Reading a nanobody interface with serine O-acetyltransferase

The starting design is a nanobody modelled against loops of serine O-acetyltransferase from the Bacillus cereus group.

Target: MNIFITGADIGISAKIGEGLNIRHTNGIVIGNGVVIGKNCTILHQVTLGERYGDGSDPLHAYPIVGDNVVISTGVKIIGGISIGNNVMIGANAVVVKDVPANNIAIGIPAVNKLKKIEEVIK

Starting nanobody: QVQLVESGGGSVQAGGSLRLSCAASGYDLSDAVVAWFRQAPGKGDERVAVILPSSSVANYADSVKGRFTISQDNAKNTVYLQMNSLKPEDTALYYCASKNLASSPSTKKNWGQGTQVTVSS

Its CDR1 and CDR2 cover the target's hydrophobic V35 and I64, with hydrogen bonds alongside, while CDR3 reaches across to target S82, G84 and D98 to A101. Numbering is sequential along each chain, not an antibody scheme. All structures and binding effects here are computed, and none is measured. Every swap is in the nanobody, and each variant is compared with its parent, the best design so far.

What do V50L, V57W and L101T do? V50 grazes target V35 and I64, V57 rests on target K15 and V35, and L101 lies against target S82 and G84.

Result: The variant ranks far lower, with no reliable pose. Tryptophan may crowd its site, or threonine may cover too little surface.

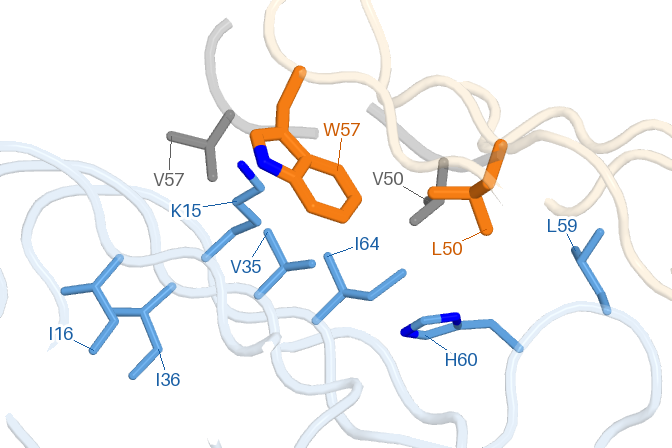
V57W and V50L near target K15, V35 and I64, with old side chains gray, new ones orange and target residues blue. The close-ups each come from a single predicted structure, whose polar contacts are dashed; the text counts only contacts that most of the models share.

How do S55N, L101F and T107F fare? S55 and T107 hydrogen-bond to target D67 and D98 respectively, and L101 meets target S82 and G84.

Result: They are predicted to diminish binding sharply, and the placement becomes uncertain. Two new rings may overfill the CDR3 contact.

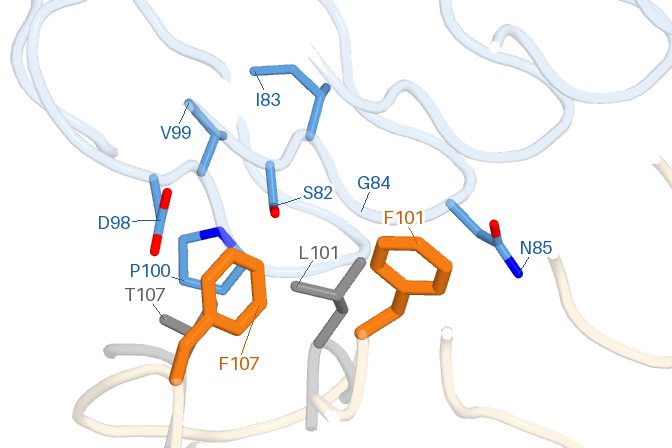
L101F and T107F beside target S82, G84, D98 and P100.

What about V33F, N59M and K99D? V33 touches target I64, N59 hydrogen-bonds to the backbone of target S13 and G33, and K99 forms a salt bridge with target D98.

Result: This is a poorer predicted binder. F33 reaches target S82, but M59 loses the hydrogen bonds and D99 puts negative charge beside target D98. Those polar changes probably outweigh the added packing.

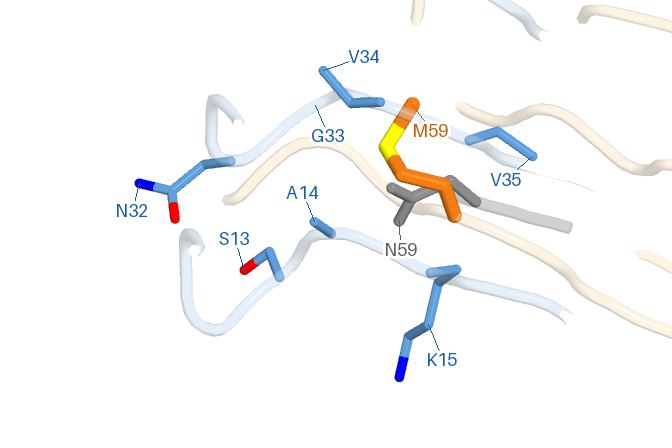
N59M by target S13, K15, G33 and V35.

Do L52V, A102K and S106I suit the site? L52 covers target V35, I64 and G66, while A102 and S106 only brush target A101 and P100.

Result: The variant comes out far behind in the prediction, without a dependable pose. Valine may be too short for the hydrophobic patch, though either CDR3 swap could be responsible.

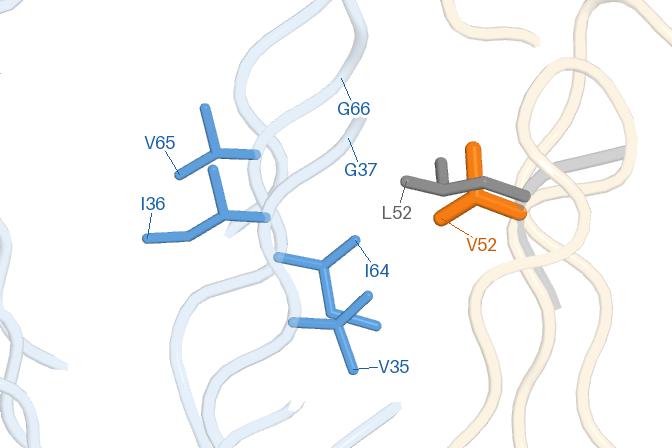
L52V near target V35, I64 and G66.

What happens with V33A, L52I and P105Y? V33 and L52 share target I64, and P105 skims target P100.

Result: The variant ranks higher and becomes the parent. A33 and I52 keep hold of target I64, Y105 reaches target L114, and framework D45 and R47 pair with the backbone of target L59. S55 and K99 lose hydrogen bonds. A small resettling may explain the gain, but no swap is isolated.

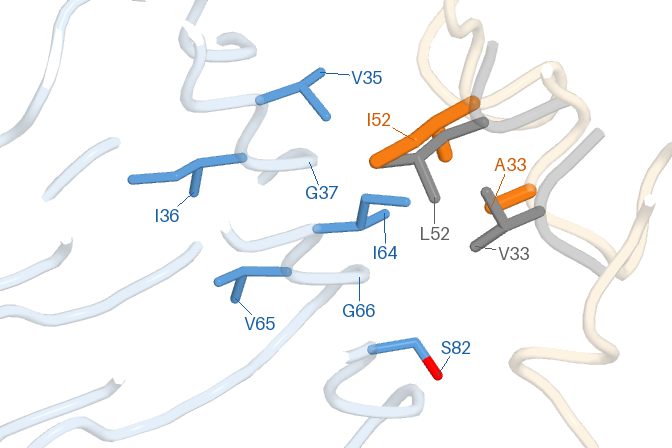
L52I and V33A around target V35 and I64.

Where do A33E, N59M and L101I lead? A33 touches target I64, N59 bonds to the backbone of target S13 and N32 to V34, and L101 contacts target G84 and N85.

Result: They are expected to hurt badly. The pose changes, with E33 bonding to target H60 and S82, M59 lying on target V35 and H60, and I101 on target S82 and D98. Adding charge at a hydrophobic spot and removing N59's bonds may both dislodge the nanobody.

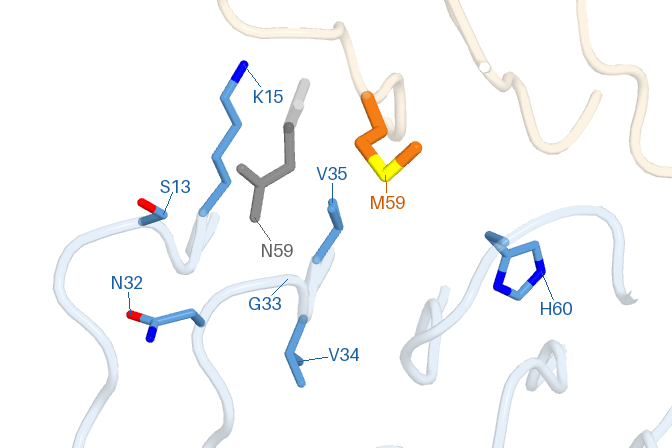
N59M among target S13, G33, V35 and H60.

How do P53T, S56N and S104T compare? P53 and S56 have no lasting target contact, while S104 hydrogen-bonds to target N102 and N103.

Result: They are predicted to boost binding, and all three are carried forward. T104 keeps those bonds, and T53 and N56 remain out of steady contact. I52 gains target I36, and D31 bonds to target N85, though near the like-charged target D67. The benefit may come indirectly, through loop shape.

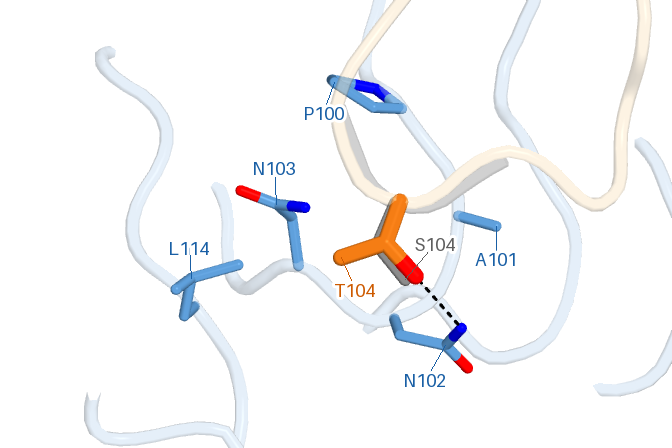
S104T beside target N102 and N103.

What follows from I52F, S54R and V57Y? I52 covers target V35, I36 and I64, S54 hydrogen-bonds to target D67, and V57 meets target K15, I16 and V35.

Result: The variant is a much poorer predicted binder. R54 forms a salt bridge with target D67, but F52 loses target I36, Y57 retains only target I16, and framework D45 loses contact. The larger side chains probably spoil a close fit.

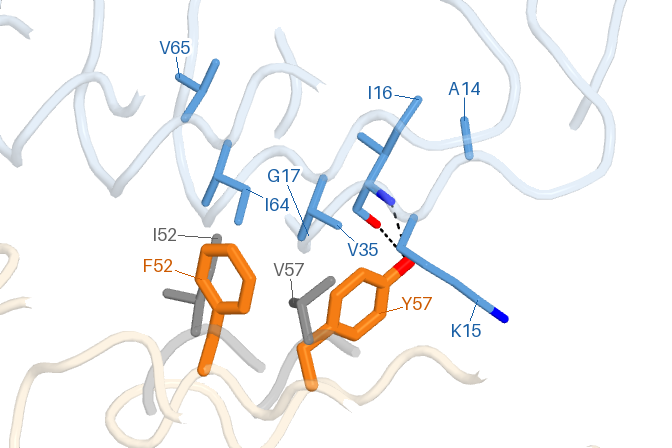
V57Y and I52F near target K15, I16, V35 and I64.

What is the effect of A58G, T104N and Y105F? A58 grazes target K15 and V35, T104 bonds to target N102 and N103, and Y105 leans on target L114.

Result: The variant ranks about level, so the parent stays. N104 keeps the bonds and picks up target L114 as F105 leaves it, possibly an even trade.

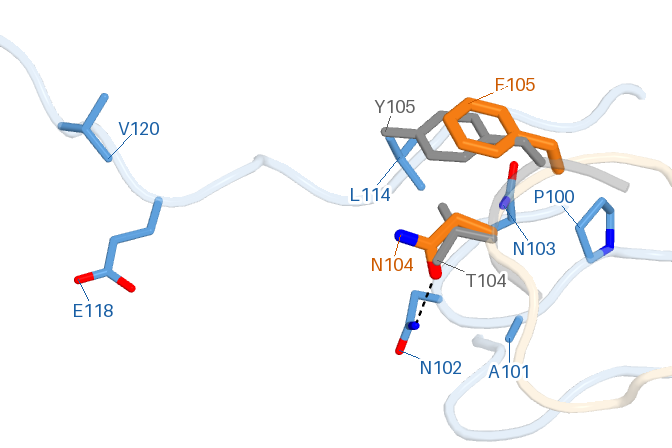
T104N and Y105F by target N102, N103 and L114.

How does the interface take D31Y, L101S and S103F? D31 bonds to target N85, L101 sits on target G84, and S103 pairs backbones with target A101.

Result: The variant ranks much lower and cannot be placed reliably. Losing leucine's packing is a plausible cause, as is crowding by the new rings.

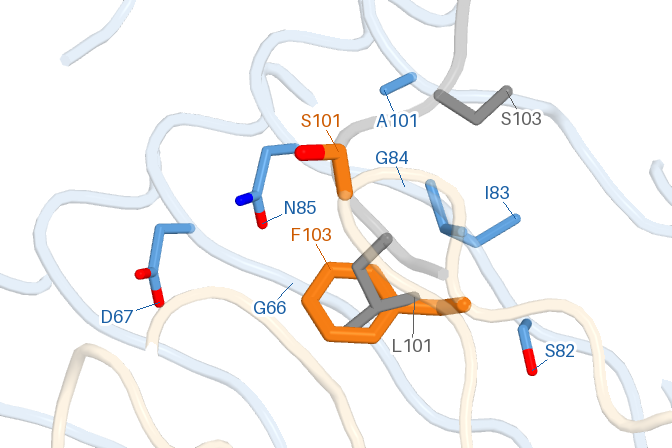
L101S and S103F near target G84, N85 and A101.

What do A33V, V57I and T104S bring? A33 touches target I64, V57 meets target K15, I16 and V35, and T104 bonds to target N102 and N103.

Result: Predicted binding barely moves, and the parent is kept. V33 and S104 preserve their contacts, while I57 shifts to target K15, G17 and G37. These positions seem to tolerate similar side chains.

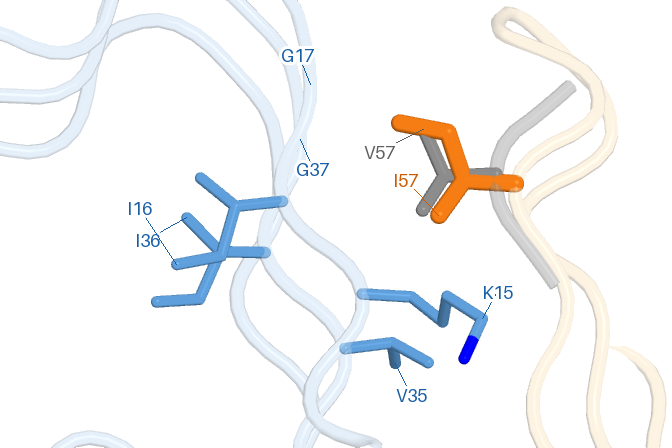
V57I beside target K15, G17, V35 and G37.

What comes of S55R, S103P and T104K? S55 lies against target K38, S103 pairs with target A101, and T104 bonds to target N102 and N103.

Result: They are expected to hurt greatly, and no trustworthy pose emerges. Arginine may repel target K38, and proline lacks a backbone NH for hydrogen bonding.

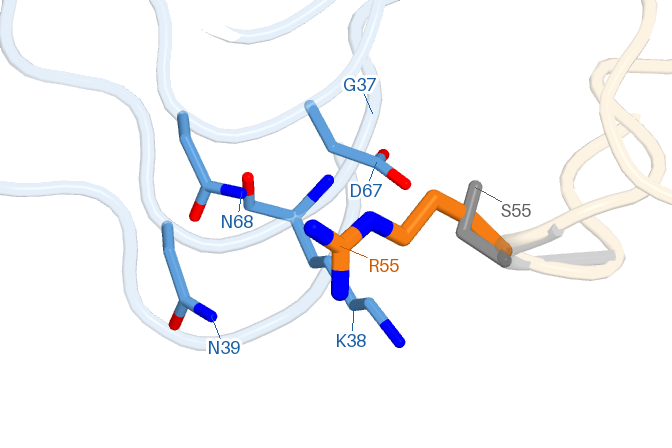
S55R near target K38 and D67, with the variant overlaid on the parent's pose.

How do D31T, A58T and T107S play out? D31 sits between target D67 and N85, A58 brushes target K15 and V35, and T107 rests on target D98 and P100.

Result: The prediction is about even, so none is retained. T31 and S107 make no steady contact, and T58 stays marginal. Relief of charge repulsion may offset the lost contacts.

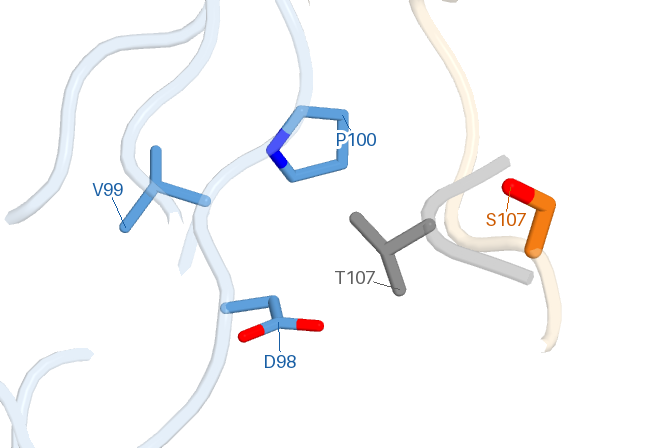
T107S by target D98 and P100.

What changes with S54T, S55F and N59S? S54 bonds to target D67, S55 touches target K38, and N59 bonds to the target backbone around G33.

Result: The variant comes out far behind in the prediction, its pose unresolved. Serine may be too short to replace N59, and phenylalanine too bulky at 55.

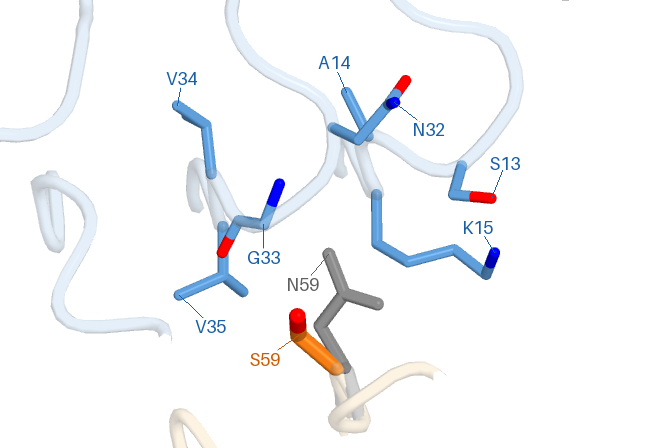
N59S near target S13 and N32 to V34, with the variant overlaid on the parent's pose.

What about I52L, S103Y and Y105E? I52 covers target V35, I36 and I64, S103 pairs with target A101, and Y105 touches target L114.

Result: The variant ranks alongside the parent, which stands. L52 keeps target V35 and I36, and T104 takes over target L114 from position 105. Y103 keeps the backbone pairing, which probably explains why a ring is tolerated there.

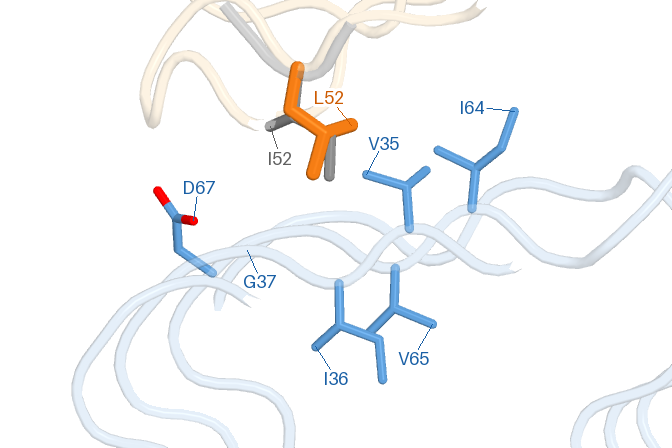
I52L against target V35, I36 and I64.

The best design overall carries V33A, L52I, P53T, S56N, S104T and P105Y. It is a far better predicted binder than the start, with a confidently modelled interface.

Final nanobody: QVQLVESGGGSVQAGGSLRLSCAASGYDLSDAAVAWFRQAPGKGDERVAVIITSSNVANYADSVKGRFTISQDNAKNTVYLQMNSLKPEDTALYYCASKNLASTYSTKKNWGQGTQVTVSS

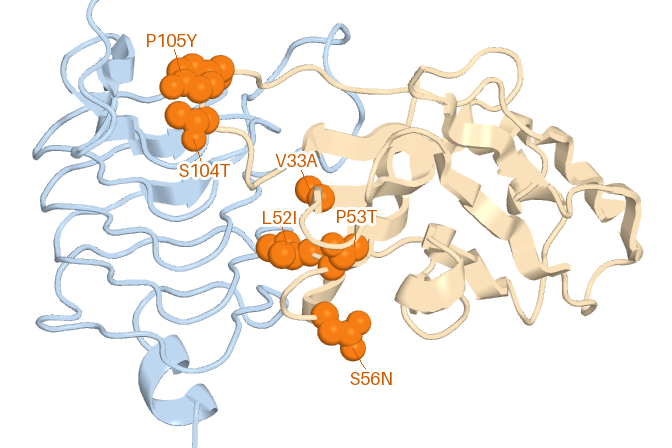
The final complex, with the target pale blue, the nanobody pale orange and side chains that differ from the start as orange spheres.

What does this target want from a binder? The predictions favor compact aliphatic side chains over target K15, V35 and I64: alanine or valine at nanobody position 33, isoleucine or leucine at 52, and valine or isoleucine at 57. Nanobody framework residues 45 to 47 extend the interface along target P58 to Y62.

Around that core, they favor nanobody N59 for bonding to the target backbone, serines at 54 and 55 beside target D67 and K38, K99 opposite target D98, and L101 on target G84. Position 104 suits a small polar residue facing target N102, while 105 is permissive.

They disfavor rings at nanobody positions 33, 52 and 57, negative charge at 33 or 99, proline at 103, and the replacements tried for S55, N59 and L101. Since swaps always come in groups, each of these preferences is an inference.